Interviewer: Let's open on the starting design, a nanobody against a putative nucleotidyltransferase from Acidithiobacillus. Residue numbers run straight along each chain.
Target: MSTATEVVLQKMKADRLAVCRQLSEDYLQIAREKLLPSLIDLFDPDTIWVFGSVARRTATEDSDIDLLIVSGPGLDGVPWLKRQQMAMEAVTQTGMPFGCDIIVWTESEWKKEMRGCNGIQRECLRNNEVIYER
Starting nanobody: EVQLVESGGGLVQAGGSLRLSCAASGFELEEGSTTWYRQAPGKEREWVAAIARSGLSFYADSVKGRFTISRDNSKNTVYLQMNSLKPEDTAVYYCNVGERKEGRPRYYYWGQGTQVTVSS

Predicted structure:
Amino acid sequence: MSTATEVVLQKMKADRLAVCRQLSEDYLQIAREKLLPSLIDLFDPDTIWVFGSVARRTATEDSDIDLLIVSGPGLDGVPWLKRQQMAMEAVTQTGMPFGCDIIVWTESEWKKEMRGCNGIQRECLRNNEVIYER
Amino acid sequence: EVQLVESGGGLVQAGGSLRLSCAASGFELEEGSTTWYRQAPGKEREWVAAIARSGLSFYADSVKGRFTISRDNSKNTVYLQMNSLKPEDTAVYYCNVGERKEGRPRYYYWGQGTQVTVSS
């Protein structure tokens, strides 16, 4: 491989990373502007986190934004699956221009998950960003 | 002191209607979400419906299309309009709110419940 070829490949990689970073920032801005107000009204949350490729700044055009919500107390008795369905209905009503994956935990579920030994869940939480806190 | 008082229960024939009320004092219902649950004898407490702070409403599949939850902020009261009642709807109905204050544990408030009995 020639030195000129190596320079071109490094430039292409740098350009791709910059695009992913910018797209991730765009995803975050759109979520803050369009989606967060609806989720705050619906769940009265303690915290909303972003994780996955958007948080890592590696999103592509095919990426979803991944959100984790710690729900406020008024909906603690709503079943797990129904809380996720409520979140997805809110996404539909806002007309988000990209996919959204949302996990809604109650405070007690959040505390239980944080004490768990599931390495995958802990790694997801290590690569996150708080975008709303009460 | 937060208090929730349910009312409006009673005996009704299948196909009939009832409207339950949950009147709150010490807590502004528009500040959070209010949830209706029910518990039939020998069964676990079951979620029925919820109304978010924004006024958006949600329902268990078993009651969707028959029950309507609503809130009157001027009366600080949440309602559950129950139409097309079935014997399976027989239960004690409870309203519930949860409260989180900064730096304090969550508190959950329940009413005493109101009995709904649907005869065939």
How does it sit?

Designer: Uncertainly. The model finds no dependable placement for it, so its contacts can't be read. Everything here is computed: the structures are models, and each change in binding is a model's prediction, not an observation.

Interviewer: First mutant: serine in place of Glu30 in CDR1 and glycine in place of Arg104 in CDR3. I'd be thankful to know whether it loses or gains affinity relative to the incumbent.

Designer: It gains affinity, by prediction, and becomes the incumbent. The contacts don't say why. This mutant has a pose that can be read, but neither Ser30 nor Gly104 holds a steady contact with the target, and there is no reliable earlier pose for comparison. Two charged side chains are gone, and the benefit can't be assigned to either mutation.

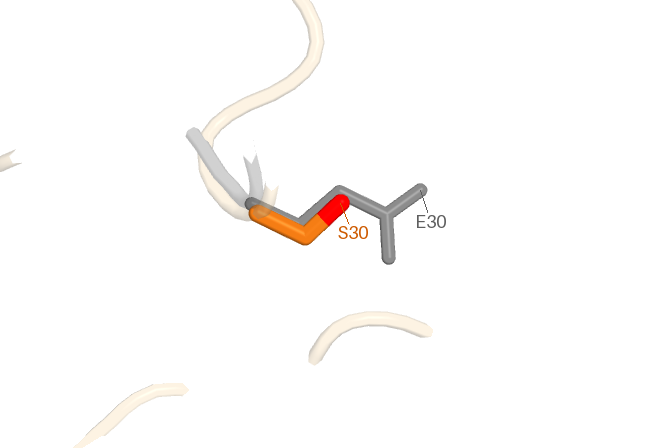
Serine in place of Glu30 and glycine in place of Arg104, with the old side chains in gray, the new ones in orange and no target residue close enough to be drawn. Throughout, dashed lines are the polar contacts of just the one model drawn; a bond that most other predictions lack is treated as absent in the text.

Interviewer: Next, isoleucine in place of Ser33 in CDR1, with tyrosine in place of both Arg53 and Ser54 in CDR2. Where does this mutant land relative to the incumbent?

Designer: Far below it, the model predicts, so the incumbent stays. In the incumbent, Ser33 rests against the target's Gly74 and Leu75. Arg53 forms salt bridges with the target's Asp41 and Asp44, and its side chain hydrogen-bonds to the backbone of Ile40. Ser54 hydrogen-bonds to Asp41. The mutant has no reliable pose, so its new contacts are unknown. A likely reason is that tyrosine can't replace arginine's positive charge beside two aspartates, though three mutations share the blame.

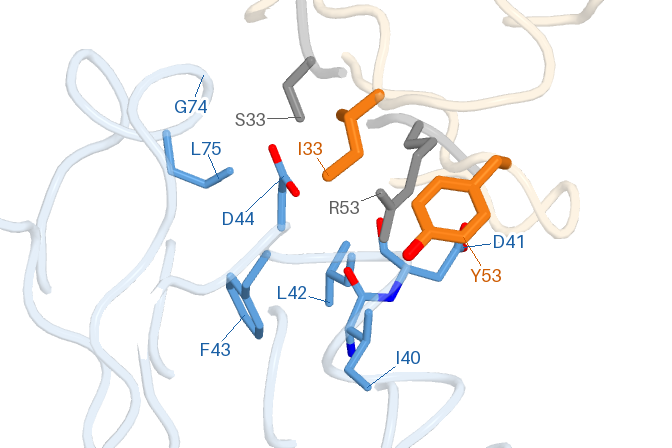
Tyrosine in place of Arg53 and isoleucine in place of Ser33, near the target's Ile40, Asp41, Leu42, Phe43, Asp44, Gly74 and Leu75.

Interviewer: Now arginine in place of Leu56 in CDR2, histidine in place of Arg100 and glycine in place of Tyr107, both in CDR3. Would this mutant bind better or worse than the incumbent?

Designer: Worse, by prediction, and it is dropped. Arg100 is the one with something to lose: it packs against the target's Asp46 and forms a salt bridge with it. Leu56 and Tyr107 have no steady contact. The mutant's pose can't be trusted, but weakening the charge pairing with Asp46 is a plausible cause, since histidine is mostly neutral near physiological pH.

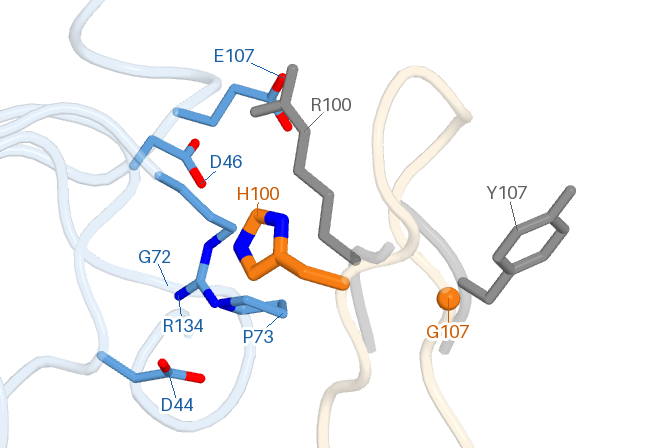
Histidine in place of Arg100 and glycine in place of Tyr107, near the target's Asp44, Asp46, Gly72, Pro73, Glu107 and Arg134.

Interviewer: Keep arginine in place of Leu56 and histidine in place of Arg100, but leave Tyr107 alone and put phenylalanine in place of Lys101 in CDR3. Does that reduce the binder's affinity for the target?

Designer: Yes, the model expects a large reduction, and the incumbent stays. The Arg100 salt bridge with Asp46 is again at stake, and again no dependable pose survives. Lys101 has no steady target contact beforehand, so the contacts don't explain why this mutant falls further than the last. The comparison only hints that Phe101 is less welcome than Gly107.

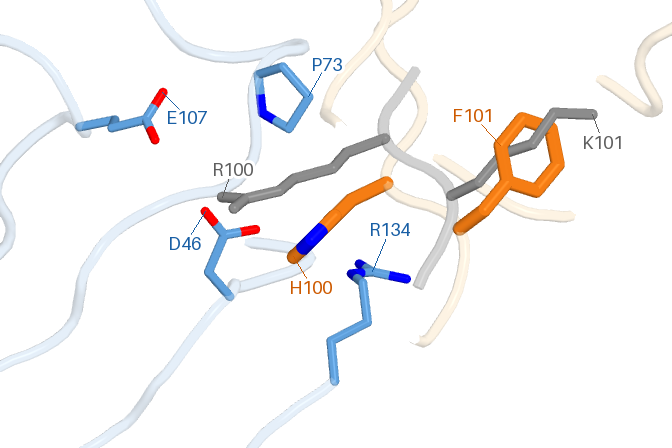
Histidine in place of Arg100 and phenylalanine in place of Lys101, near the target's Asp46, Pro73, Glu107 and Arg134.

Interviewer: Proline in place of Ser33 in CDR1, and asparagine in place of Phe58 in CDR2. Does this mutant lose or gain affinity?

Designer: It gains affinity, according to the prediction, and is the new incumbent. Position 33 moves from Gly74 and Leu75 to pack against the target's Asp44. Phe58 packs on Leu42 and Met86; Asn58 keeps only Met86. Around them, Leu56 now covers Leu42, and Arg106 adds a salt bridge with Asp76. Perhaps the smaller asparagine leaves room for Leu56, but the two mutations aren't separated.

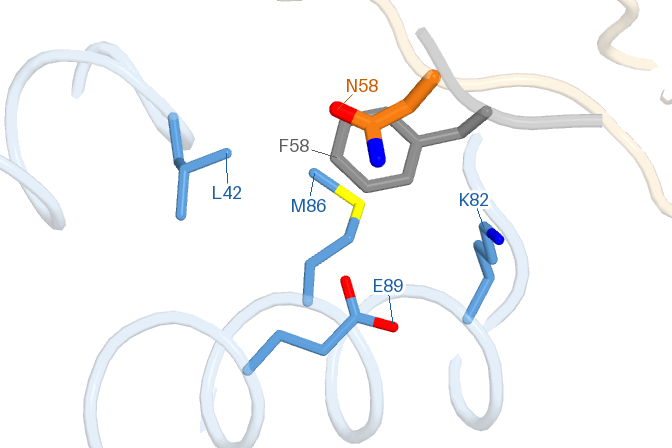
Asparagine in place of Phe58, near the target's Leu42, Lys82, Met86 and Glu89.

Interviewer: Serine in place of Ala52 in CDR2, arginine in place of Gly98 and threonine in place of Arg106, both in CDR3. Where does this one land?

Designer: Far below the incumbent, by prediction, so it goes no further. Arg106 is a hub: it forms salt bridges with the target's Asp46, Asp76 and Glu107, its side chain hydrogen-bonds to the backbone of Ser71, and it packs on Gly72 and Pro73. Ala52 packs on Asp41, while Gly98 makes only slight contact with Pro73 and Gly74. The pose is lost. Threonine is short and uncharged, so it can't supply those salt bridges; that probably matters most, though the other two mutations may contribute.

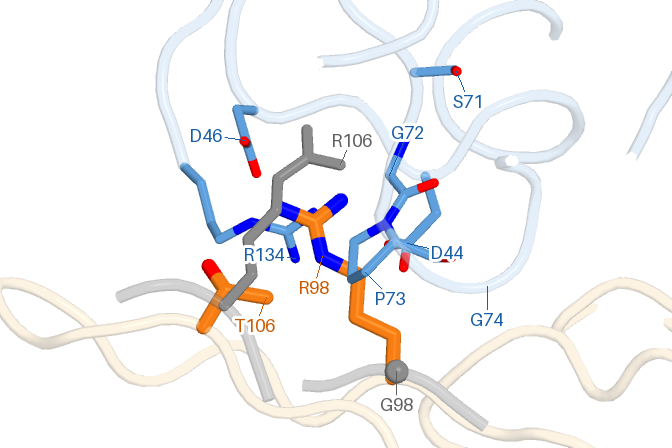
Threonine in place of Arg106 and arginine in place of Gly98, laid onto the earlier design's pose, near the target's Asp44, Asp46, Ser71, Gly72, Pro73, Gly74 and Arg134.

Interviewer: Arginine in place of Leu56 returns, now with valine in place of Gly98 and leucine in place of Tyr108 in CDR3. Better or worse than the incumbent?

Designer: Better, the model predicts, and it is carried forward. Arg56 still packs on the target's Leu42, as Leu56 does. Val98 now packs properly on Pro73. Leu108 also stays on Pro73 but gives up Tyr108's hydrogen bond to Asp76. Elsewhere, Arg100 trades Asp46 for a salt bridge with Asp44. The likeliest help is greasy contact between Val98 and Pro73, but no mutation is tested alone.

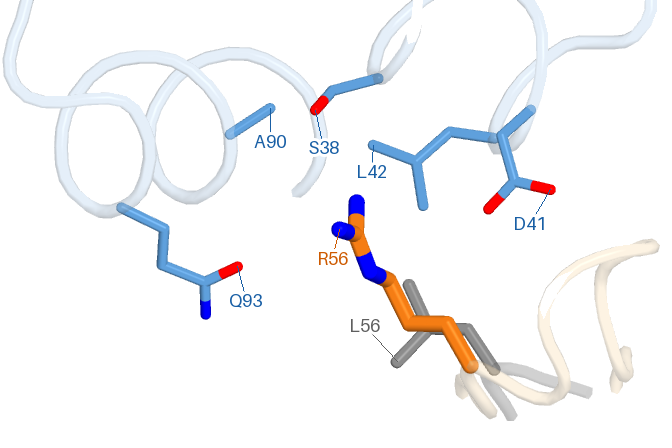
Arginine in place of Leu56, near the target's Ser38, Asp41, Leu42, Ala90 and Gln93.

Interviewer: Glutamine in place of Arg53 in CDR2, plus histidine in place of Arg100 and glycine in place of Tyr107 in CDR3. Does this reduce affinity?

Designer: Yes, and by a large margin in the prediction; the incumbent stays. Arg53 now meets the target through its own backbone, hydrogen-bonding to Asp41. Arg100 forms a salt bridge with Asp44, and Tyr107 touches nothing steadily. No reliable pose remains. Losing positive charge at two positions near aspartates may be the trouble, but the mutations can't be told apart here.

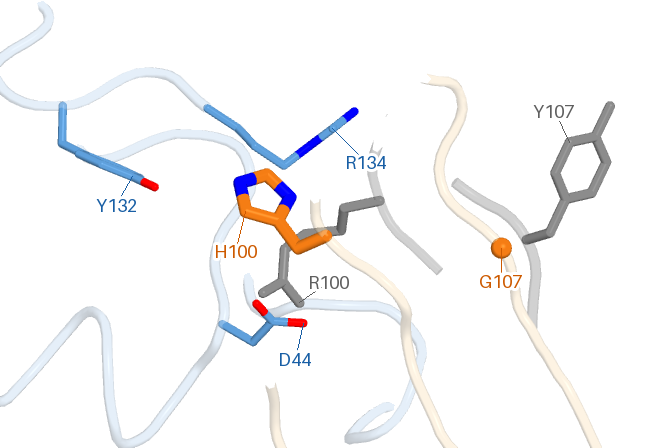
Histidine in place of Arg100 and glycine in place of Tyr107, laid onto the earlier design's pose, near the target's Asp44, Tyr132 and Arg134.

Interviewer: Two serines in CDR3, in place of Gly104 and Leu108. Gain or loss?

Designer: Neither; predicted affinity is about level, and the incumbent is kept. Gly104's backbone hydrogen bond to the target's Arg134 fades to slight contact, and Ser108 lets go of Pro73. One would expect a cost from that, so the contacts don't explain the tie. Perhaps neither contact carries much weight.

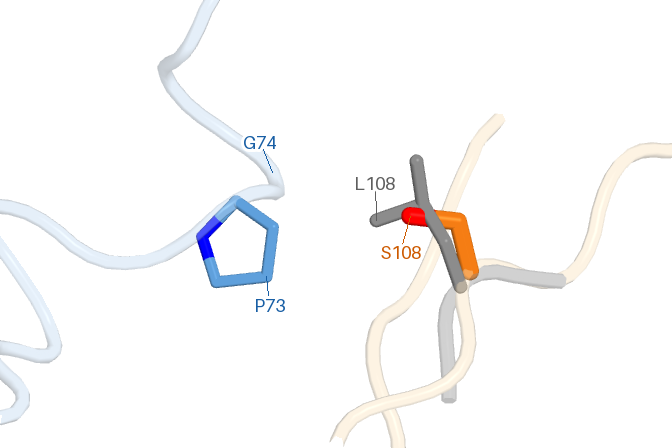
Serine in place of Leu108, near the target's Pro73 and Gly74.

Interviewer: Glutamine in place of Arg53 again, this time with phenylalanine in place of Lys101. Where does it land?

Designer: Below the incumbent, by prediction, and it is set aside. Both positions hold the target through backbone hydrogen bonds, Arg53 to Asp41 and Lys101 to Arg134. Gln53 keeps only a slight touch on Asp41, and Phe101 has no steady contact. Losing both polar contacts plausibly explains the drop, without showing which matters more.

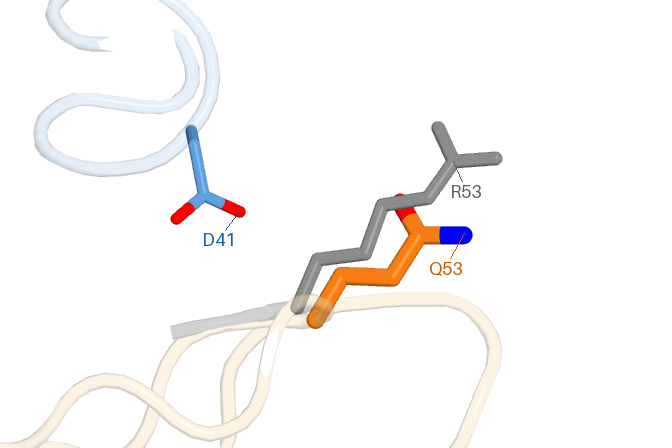
Glutamine in place of Arg53, near the target's Asp41.

Interviewer: Glutamate in place of Thr35 in CDR1, and proline in place of Val98 in CDR3. Better or worse?

Designer: Much worse in the model's estimate, so the incumbent holds. Thr35 lightly touches the target's Gly74 and Leu75, and Val98 packs on Pro73. The mutant has no trustworthy pose. Glutamate brings a charge next to uncharged Gly74 and Leu75, a plausible penalty, but Pro98 could be equally at fault.

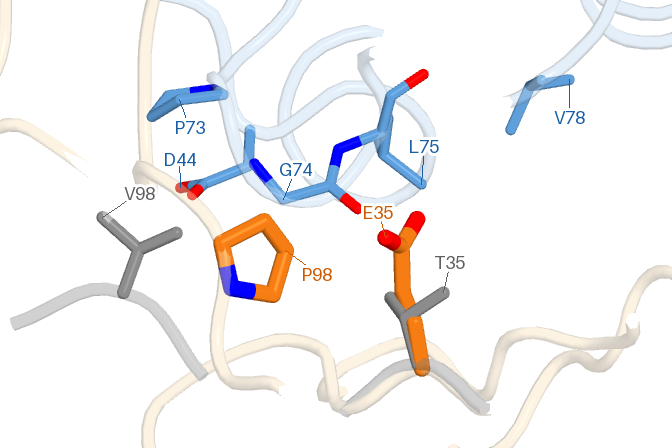
Glutamate in place of Thr35 and proline in place of Val98, laid onto the earlier design's pose, near the target's Asp44, Pro73, Gly74, Leu75 and Val78.

Interviewer: Histidine in place of Arg100 and glycine in place of Tyr107 once more, now with leucine in place of Glu31 in CDR1. Does this reduce affinity?

Designer: No, it is predicted to raise it, and this mutant becomes the incumbent. That is surprising from the contacts: Arg100's salt bridge with Asp44 disappears, and none of the three new residues touches the target steadily. Removing Glu31's negative charge near an aspartate-rich surface may help, but that is a guess. What the result does show is that His100 and Gly107 are tolerable in this setting, which casts more suspicion on Gln53 in the earlier trio.

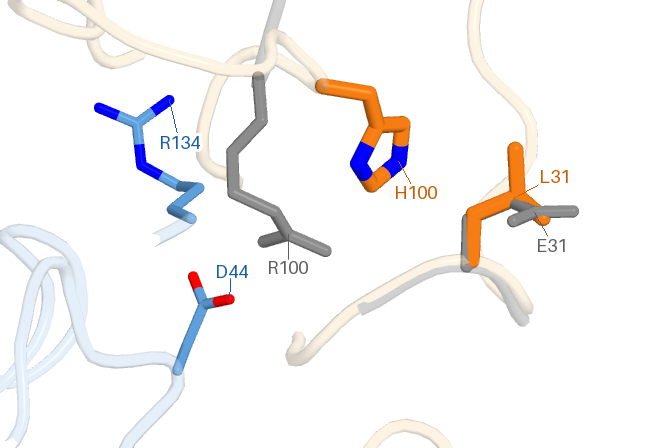
Histidine in place of Arg100 and leucine in place of Glu31, near the target's Asp44 and Arg134.

Interviewer: Back to CDR1: histidine in place of Pro33 and arginine in place of Thr35. Gain or loss?

Designer: A large predicted loss of affinity; the incumbent stays. Pro33 packs on the target's Asp44, and Thr35 lightly touches Gly74 and Leu75. Neither contact can be traced in the mutant, whose pose is unreliable. Long, charged arginine probably suits that small, uncharged spot poorly, though His33 changes too.

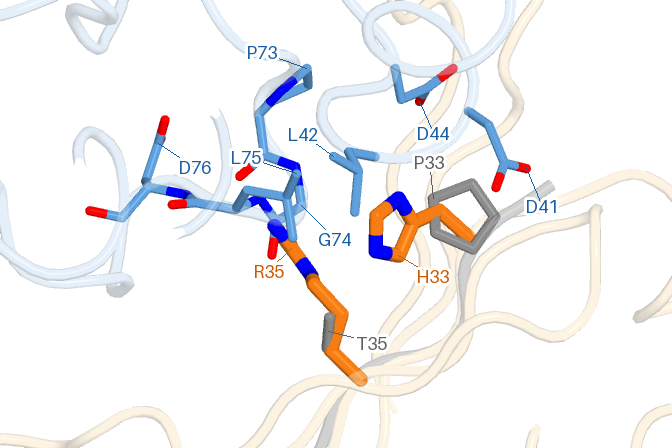
Histidine in place of Pro33 and arginine in place of Thr35, laid onto the earlier design's pose, near the target's Asp41, Leu42, Asp44, Pro73, Gly74, Leu75 and Asp76.

Interviewer: Histidine in place of Leu29 in CDR1, valine in place of Glu99 and glycine in place of Pro105, both in CDR3. Where does this mutant land?

Designer: Below the incumbent, the model predicts, and it isn't kept. None of the three original residues has a steady contact, and only Gly105 gains one, a faint touch on Arg134. The changes show up elsewhere: Trp47 leaves Gly77, Val98 leaves Pro73 and Lys101 loses its backbone hydrogen bond to Arg134. His100 gains a hydrogen bond to Asp44, which probably doesn't make up for the lost packing.

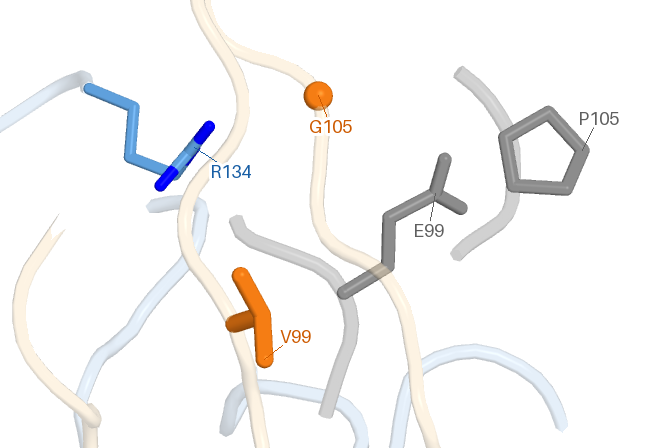
Glycine in place of Pro105 and valine in place of Glu99, with the old binder laid onto the new pose, near the target's Arg134.

Interviewer: Three in CDR3: lysine in place of Glu102, serine in place of Gly103 and methionine in place of Leu108. Better or worse?

Designer: Neither; the prediction is about the same, so the incumbent remains. Lys102 grazes the target's Arg134 just as Glu102 does, Ser103 loses a similarly slight touch, and Met108 packs on Pro73 like Leu108. Leucine and methionine are both greasy, so that swap is probably close to neutral.

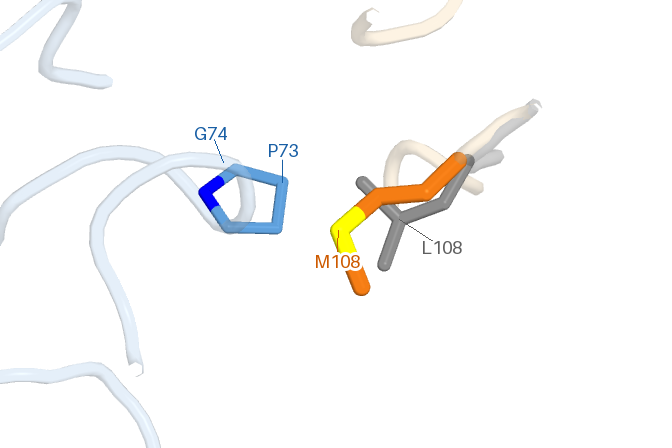
Methionine in place of Leu108, near the target's Pro73 and Gly74.

Interviewer: So which design comes out best?

Designer: The mutant with Leu31, His100 and Gly107, which also carries the earlier accepted mutations. It is predicted to bind far better than the starting design, and its modelled interface is confident.
Final nanobody: EVQLVESGGGLVQAGGSLRLSCAASGFELSLGPTTWYRQAPGKEREWVAAIARSGRSNYADSVKGRFTISRDNSKNTVYLQMNSLKPEDTAVYYCNVVEHKEGGPRGLYWGQGTQVTVSS

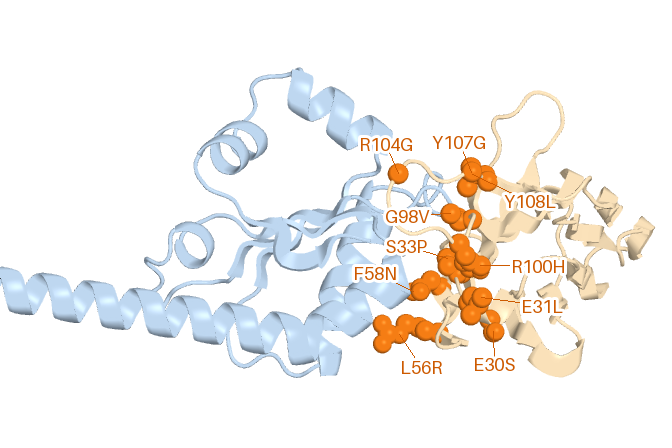
The whole final complex, with the target in pale blue, the binder in pale orange and the side chains that differ from the start as orange spheres.

Interviewer: What does this target want from a binder?

Designer: The predictions favor a positive charge for its acidic patch. Arg106 is the clearest case, with salt bridges to Asp44 and Asp46; the one mutant lacking it does very badly, though in company. Keep Arg53 too: tyrosine and glutamine appear there only in losing mutants. Arg100 is more negotiable, since histidine both loses and wins depending on its partners.

Against Pro73, favor a modest greasy side chain at 98, where valine does well and arginine and proline appear only in failures. Position 108 is forgiving: leucine, methionine and even serine come out level.

On the helices, Arg56 packs on Leu42 and hydrogen-bonds to Gln93, though it too depends on context. Asn58 sits on Met86, Ser54 hydrogen-bonds to Asp41, and Asp61 pairs with Lys82. Framework Trp47 packs on Gly77, Val78 and Lys82, so keep it covered.

In CDR1, favor Pro33 against Asp44 and a small, uncharged residue at 35, where glutamate and arginine both feature in heavy losses. Avoid phenylalanine at 101, which loses both times. Because most mutations come in groups, treat these as leanings, not rules.